Side-chain swaps in a minibinder for a Sphingobacterium ABC transporter ATPase

The target is an ABC transporter ATPase from Sphingobacterium, or possibly one domain of it.

Target sequence: MTSAWVYQSNRFFTDEEALLIQNRLTDFAAGWKVHGEPLSAQAEVKFNLFVVLSVDEHIAAASGCSIDSSVRFLKVLEEEFNIQLFDRMNVAFKTAGELQVASRSEFEGLVKGGAIHDDTLVYDNTITSLAALADKWEVPFVESWHKRVFG

The starting design is an 86-residue minibinder: SKKEKVLELLKDLAGYVIPQMKDISISTKYLKEQLEALAESGKATKEKEDKIIKDFEDNTEPARKYIEDMKELFFDRIEKILAEPN

Predicted structure:
């Protein structure tokens, strides 16, 4: 199983910021360890908005020290780039093929105003595996927890 | 029915919260390992213990906040459903 953690920024990265963040992620993943042993890990910027960490747990399982080190690393990114990665209530979605970000309250207002349709693609950042990232991350609003809560 | 809607929301909430609780549980195991290692070293101090505990609190804070935020969001919706006229 390959575990995955998705962290959504409160704002888009510039192309320059995305390159710098990707460099930081690459260095982190290369040094990411459990009990002194390397994890089989990847870390990526996606769409100038998301940070995605993944670990192939068939090779080495993540532990408390490795989870704690990832949180510390992400907090350093937040400070360096003046972004928020842990407010998981920011909603990413597509309108007219363009990726958008809204706060919880802004997204709720968009739903009430009729701007969000059943076929609007939304991002479910609660997925926990690379398989789910491939299949369950970008989903129609009608299939999402967002619909059940805001619809 | 209201019952079915509420049950579905509770199942969703549980599915979103459980992975966060798992991460906290893993961090808690690490906290215990750190405190045990410090005690075995013979060099334990209040200051070293407090730092280990503070690091644990800081590192689990995002998961704890996420759990609380999702609980608030889902229960707000559940309360509205239960308040709807039949």
């Amino acid at each position: 199983m390959t575990s995955a953690w998705v962290y959504q920024s409160n704002r888009f990265f510039t192309d320059e910021e995305a390159l710098l963040i990707q460099n930081r992620l690459t260095d982190f993943a290369a040094g990411w360890k459990v009990h002194g042993e390397p994890l089989s890990a990847q870390a990526e910027v996606k769409f100038n908005l998301f940070v995605v960490l993944s670990v192939d747990e068939h090779i080495a399982a993540a532990s408390g020290c490795s989870i704690d080190s990832s949180v510390r690393f992400l907090k350093v990114l937040e400070e360096e780039f003046n972004i928020q990665l842990f407010d998981r209530m920011n909603v990413a979605f597509k309108t007219a093929g363009e990726l958008q970000v809204a706060s919880r309250s802004e997204f709720e207002g968009l739903v009430k105003g009729g701007a969000i349709h059943d076929d609007t693609l939304v991002y479910d950042n609660t997925i926990t595996s690379l398989a789910a990232l491939a299949d369950k991350w970008e989903v129609p609003f009608v299939e999402s927890w967002h619909k059940r809560v805001f619809g | 029915s209201k019952k079915e809607k509420v049950l579905e929301l509770l199942k969703d909430l549980a599915g979103y919260v459980i992975p966060q609780m798992k991460d906290i549980s893993i961090s808690t195991k690490y906290l215990k390992e750190q405190l045990e290692a410090l005690a075995e070293s013979g060099k334990a101090t209040k200051e070293k213990e407090d730092k280990i505990i503070k690091d644990f609190e800081d590192n689990t804070e995002p998961a704890r906040k996420y759990i609380e935020d999702m609980k608030e969001l889902f229960f707000d919706r559940i309360e509205k459903i239960l308040a709807e006229p039949n």

The target's site combines a hydrophobic patch (Met89, Trp145, Val149, Phe150), bordered by Arg88, Arg104 and Arg148, with a helix bearing Ile67, Asp68 and Val71. Two binder helices lie across it. All structures and outcomes here are computed, so read every effect on binding as a prediction, not a measurement. Swaps always name binder residues, and each variant is built from, and compared with, the best design so far.

1. Should I expect E8A+V17I to boost binding? In the binder's first helix, Glu8 rests against target Arg148, while Val17 makes no lasting target contact.

Prediction: No, expect little change. Neither new residue holds a contact, and binder Met70 loses touch with target Met89. Glu8's contact appears dispensable. The swaps are not kept.

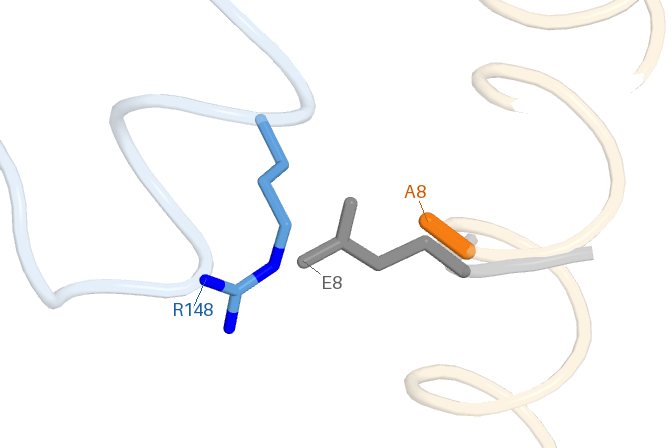
E8A beside target Arg148, with the old side chain gray, the new one orange and the target blue. Here and below, any dashes link polar atoms that lie close in one sampled model; the description keeps to bonds found in a majority of the models.

2. What's the verdict on N59M+R77I? In the binder's second helix, Asn59 touches target Asp68, while Arg77 lies against target Val149 and hydrogen-bonds to the backbone of Gly151.

Prediction: Unfavourable, with much weaker binding expected. Met59 reaches target Asp68, Val71 and Arg72, but Ile77 only grazes Arg148 and Val149. Isoleucine's side chain cannot replace arginine's hydrogen bond, a plausible cause, though neither swap is tested alone. Both are dropped.

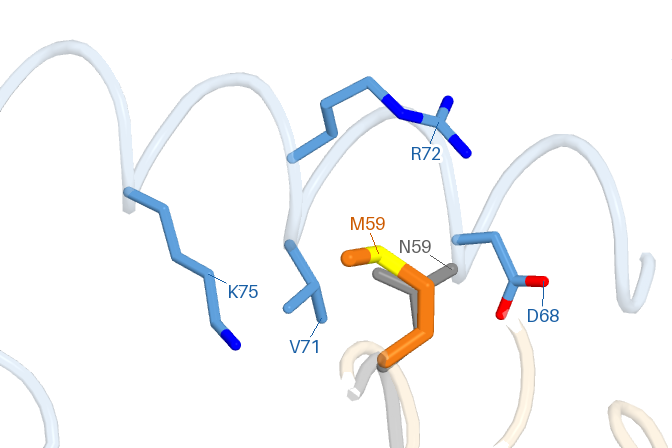
N59M with target Asp68, Val71, Arg72 and Lys75.

3. Assume N59S+D69E is introduced. Is binding predicted to drop? Binder Asn59 meets target Asp68, and binder Asp69, also in the second helix, touches target Met89 near the like-charged Asp87.

Prediction: No, it is predicted to stay about level. Both replacements keep those contacts, and Glu69 is still negative, so any repulsion probably remains. A new salt bridge from binder Glu61 to target Lys75 brings no evident net gain. The starting design stays.

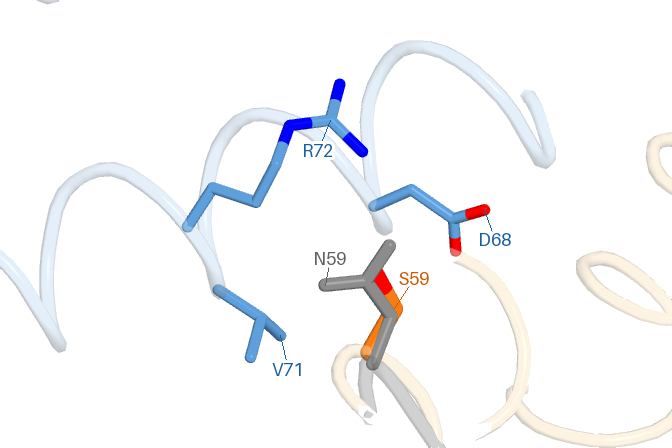
N59S with target Asp68, Val71 and Arg72.

4. Does S27M make the binder bind better? Ser27, in its first helix, hydrogen-bonds to target Asp68.

Prediction: No, modelled binding stays about the same. Met27 gives up that bond and lies against target Ile67 and Asp68, so added packing may offset the lost polar contact. Serine is retained.

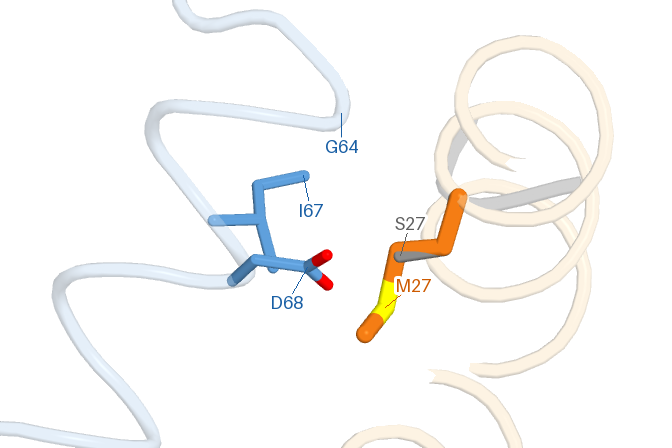
S27M with target Gly64, Ile67 and Asp68.

5. Is the D76N variant likely to gain or lose affinity? Asp76, late in the binder's second helix, forms a salt bridge with target Arg104.

Prediction: Likely neither; computed affinity roughly holds. Neutral Asn76 has no persistent partner on the target. The bridge may be worth little, as is common where water competes for charged groups. The swap is set aside.

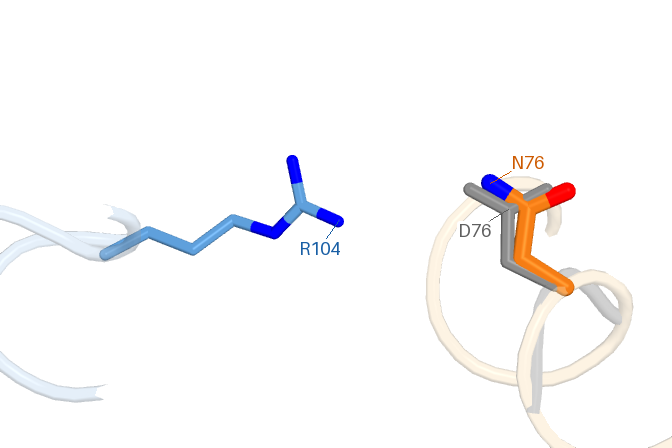
D76N with target Arg104.

6. Should I expect I26L+F56H to boost binding? Binder Ile26, in the first helix, sits against target Ser63 and Ile67. Binder Phe56, in the second, has no regular target contact.

Prediction: Yes, a boost is expected, and this becomes the best design so far. Leu26 touches only target Ile67, and His56 stays out of the interface. The contacts do not explain the gain, which could come from either swap.

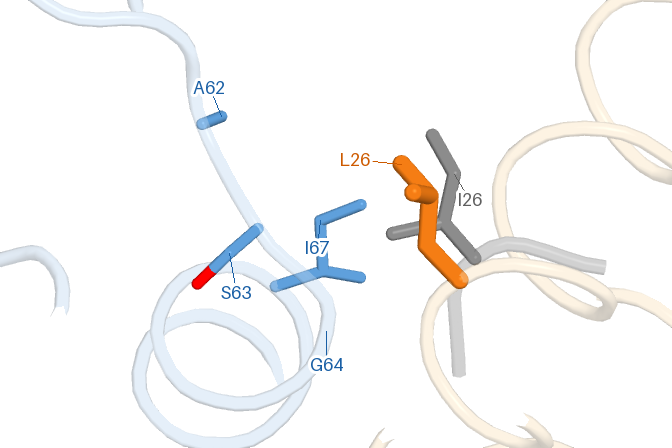
I26L with target Ala62, Ser63, Gly64 and Ile67.

7. What's the verdict on S27R? It replaces the binder serine that hydrogen-bonds to target Asp68.

Prediction: Neutral, with predicted binding essentially unchanged. Arg27 forms a salt bridge with target Asp68 and touches Gly64 and Ile67, while binder Asn59 gains hydrogen bonds to Asp68. Binder Leu26 loses its contact with Ile67, however, so gains and losses may cancel. The swap is not kept.

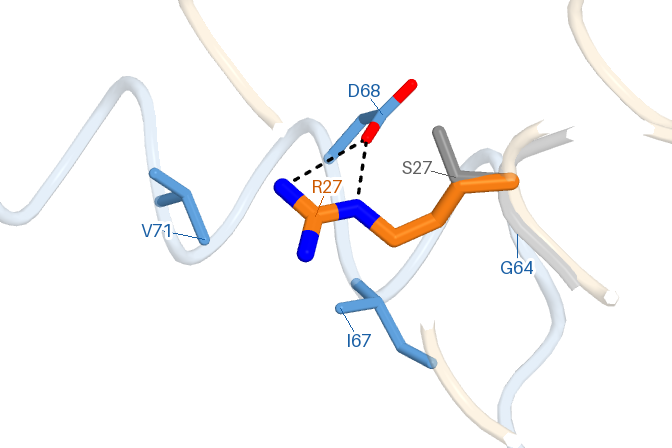
S27R with target Gly64, Ile67, Asp68 and Val71.

8. Assume Q20E+Y30N is introduced. Is binding predicted to drop? In the binder's first helix, Gln20 hydrogen-bonds to target Arg88, and Tyr30 covers target Gly64 and Cys65.

Prediction: No, it is predicted to remain about level. Glu20 makes a salt bridge with Arg88, and Asn30 keeps tyrosine's partners while hydrogen-bonding to target Asp68. These polar contacts may only repay the cost of shedding water. Neither swap is carried forward.

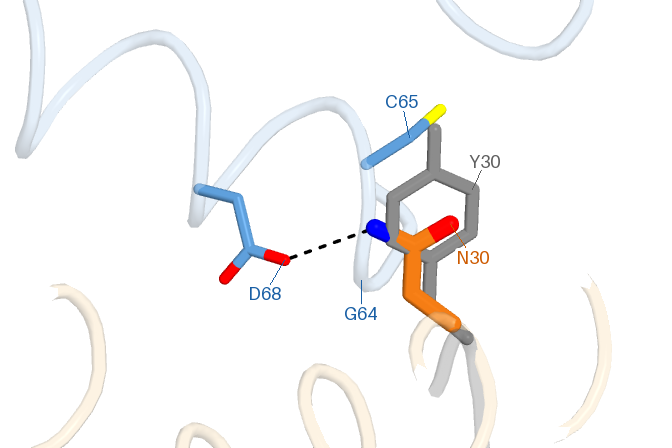
Y30N with target Gly64, Cys65 and Asp68.

9. Does Y66A make the binder bind better? Tyr66, midway along its second helix, leans on target Arg88.

Prediction: Yes, computed binding goes up, and Y66A joins the best design so far. Ala66 only brushes Arg88, and binder Pro62 gains contact with target Val71. Binder Glu8 loses a salt bridge to target Arg148, and binder Tyr16 parts from target Trp145. Despite those losses, removing the bulky ring may let the helix settle more comfortably.

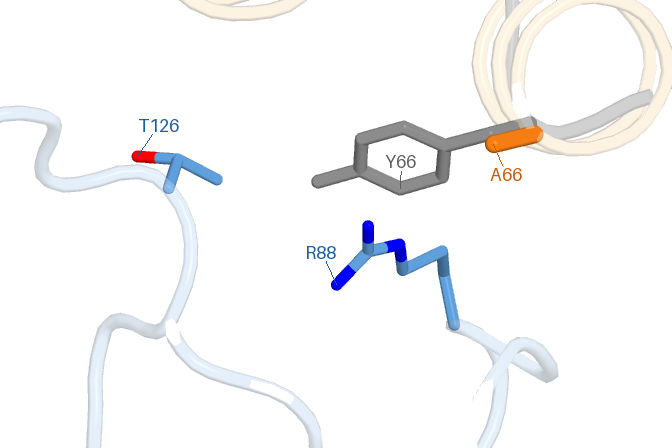
Y66A with target Arg88 and Thr126.

10. Is the L9A+L26I variant likely to gain or lose affinity? In the binder's first helix, Leu9 nestles against target Arg148 and Val149, and Leu26 against target Ile67.

Prediction: It is expected to lose a great deal, and is dropped. Ala9 falls short of the target, while Ile26 touches target Ser63 and Ile67. Lost hydrophobic packing at position 9 is a likely cause, but undoing I26L may contribute.

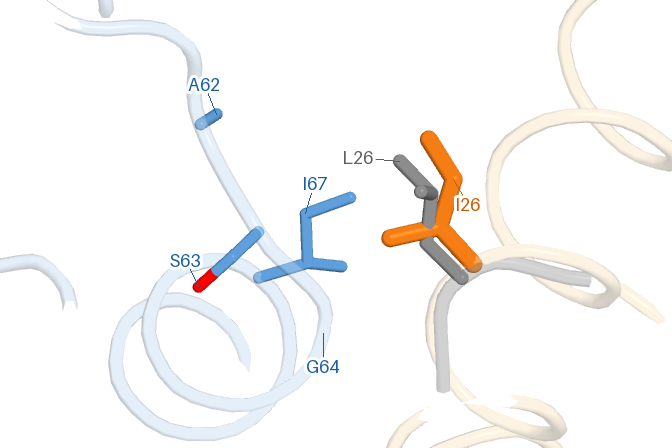
L26I with target Ala62, Ser63, Gly64 and Ile67.

11. Should I expect N59S alone to boost binding? Binder Asn59 still lies against target Asp68.

Prediction: No, expect no real change. Ser59 keeps that contact, suggesting, as in variant 3, that either small polar residue serves here. Asparagine stays.

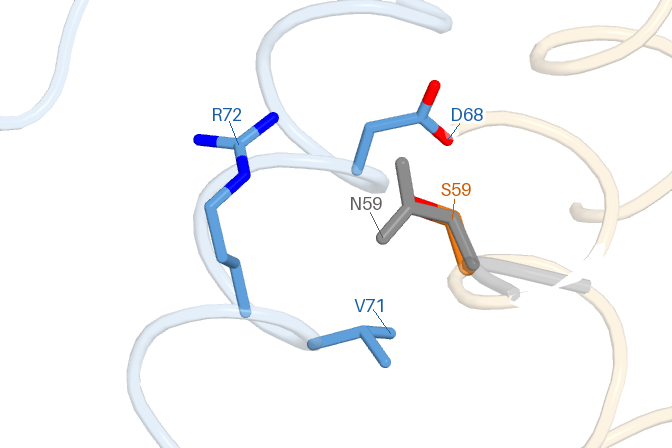
N59S beside target Asp68, Val71 and Arg72.

12. What's the verdict on D58N+M70R? In the binder's second helix, Asp58 hydrogen-bonds through its backbone to target Lys75, and Met70 rests on target Met89 and Trp145.

Prediction: Unfavourable, with far weaker modelled binding. The binder sits differently, and neither new residue keeps hold of the target. Arginine's charge probably suits the hydrophobic patch poorly, though D58N's share cannot be separated. Both swaps are discarded.

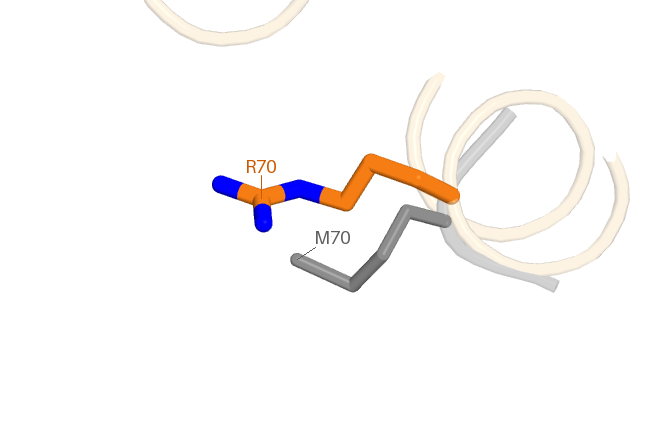
M70R, with the earlier binder overlaid on the variant's pose and no target residue near enough to draw.

13. Assume D23L is introduced. Is binding predicted to drop? Asp23, in the binder's first helix, hydrogen-bonds to target Trp5 and touches Ile67.

Prediction: No, it is predicted to hold about level. Leu23 keeps the Ile67 contact without the hydrogen bond, so that bond is either minor or perhaps offset by leucine's nonpolar surface. Aspartate is retained.

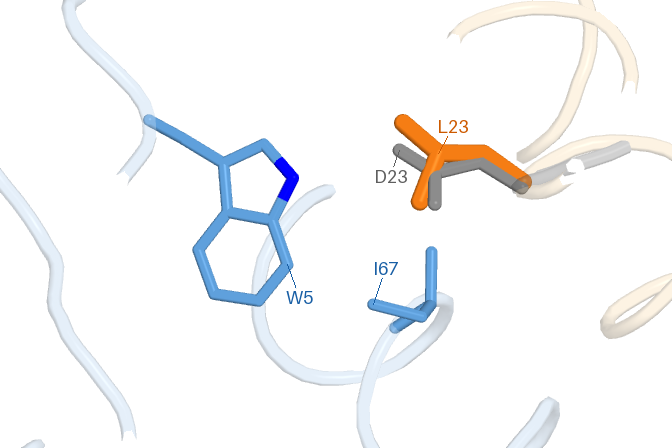
D23L with target Trp5 and Ile67.

14. Does N59D+A66Y make the binder bind better? In its second helix, Asn59 touches target Asp68, and Ala66 just reaches target Arg88.

Prediction: No, it is predicted to bind worse, and is not kept. Asp59 gains a salt bridge with target Arg72 but puts negative charge beside Asp68, and Tyr66 again leans on Arg88. Variant 9 points to the returning tyrosine as a cause, and charge repulsion may add to it.

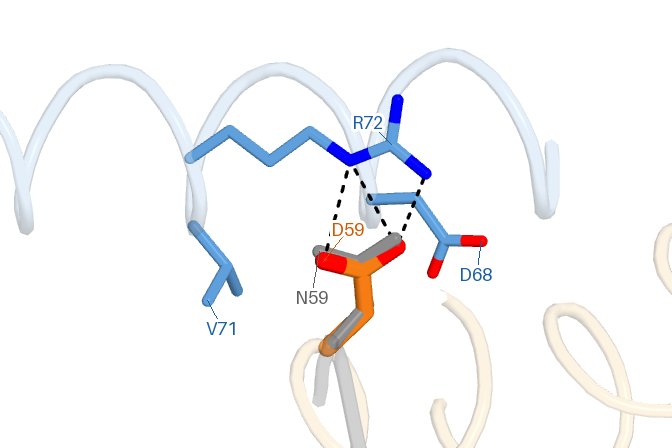
N59D with target Asp68, Val71 and Arg72.

15. Is the Y16Q+L73E variant likely to gain or lose affinity? Binder Tyr16, in the first helix, touches target Thr126 and hydrogen-bonds to Arg88. Binder Leu73, in the second, sits among target Met89, Arg104, Trp145, Val149 and Phe150.

Prediction: It is expected to lose affinity heavily, and is dropped. The binder cannot be placed reliably, so its new contacts are unknown. Burying glutamate in a largely hydrophobic pocket is the likeliest problem, although Y16Q may also matter.

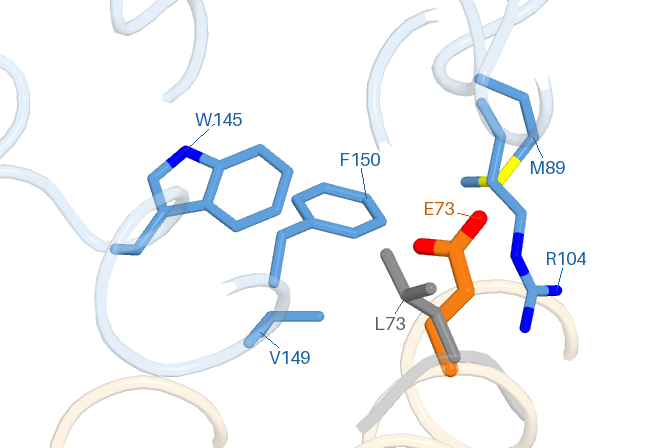
L73E overlaid on the earlier design's pose, with target Met89, Arg104, Trp145, Val149 and Phe150.

16. Should I expect Y16I+L26K to boost binding? In the binder's first helix, Tyr16 meets target Arg88 and Thr126, and Leu26 meets target Ile67.

Prediction: Yes, a boost is expected, and both swaps are kept. Ile16 lies against target Thr126 and Trp145, while Lys26 touches target Ser63 and Ile67 and hydrogen-bonds to the backbone of Ala62. Binder Ala66 and Met70 now rest on target Arg88. Nonpolar packing at position 16, lysine's reach to the backbone, or both may explain the gain.

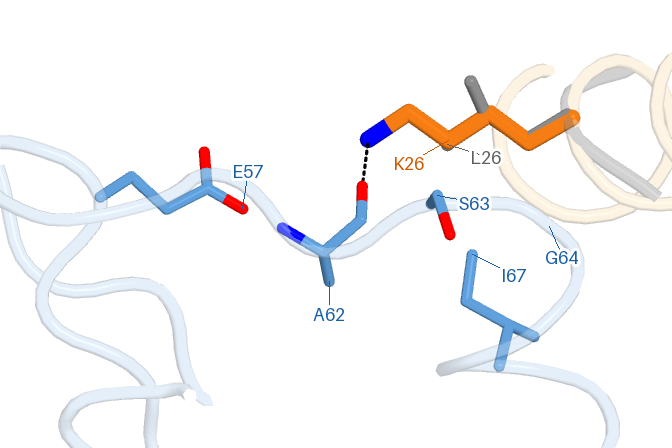
L26K with target Glu57, Ala62, Ser63, Gly64 and Ile67.

The best design overall is variant 16, which carries Y16I+L26K+F56H+Y66A relative to the start. It is predicted to bind far better than the starting design, and its interface is modelled with confidence.

Final sequence: SKKEKVLELLKDLAGIVIPQMKDISKSTKYLKEQLEALAESGKATKEKEDKIIKDHEDNTEPARKAIEDMKELFFDRIEKILAEPN

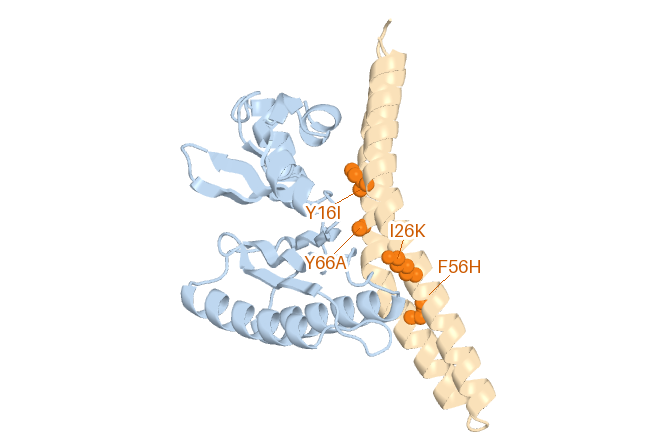
The whole final complex, with the target pale blue, the binder pale orange and side chains that differ from the start as orange spheres.

The predictions favour a binder that covers the target's hydrophobic patch with nonpolar side chains: Leu9, Ile16, Met70 and Leu73, alongside the untested Phe74. They also favour small alanine over tyrosine at binder position 66, the only gain traced to a single swap. Long side chains that hydrogen-bond to the target's backbone, binder Lys26 and Arg77, appear to suit the edges of the site.

Binder positions 8, 20, 23, 27, 30, 69 and 76 tolerate the swaps tried, and position 59 accepts asparagine or serine, but extra salt bridges bring no evident predicted benefit. The changes to avoid, each inferred from a paired swap, are adding charge at binder position 70 or 73, trimming Leu9 to alanine and giving up Arg77's hydrogen bonding to the target's backbone.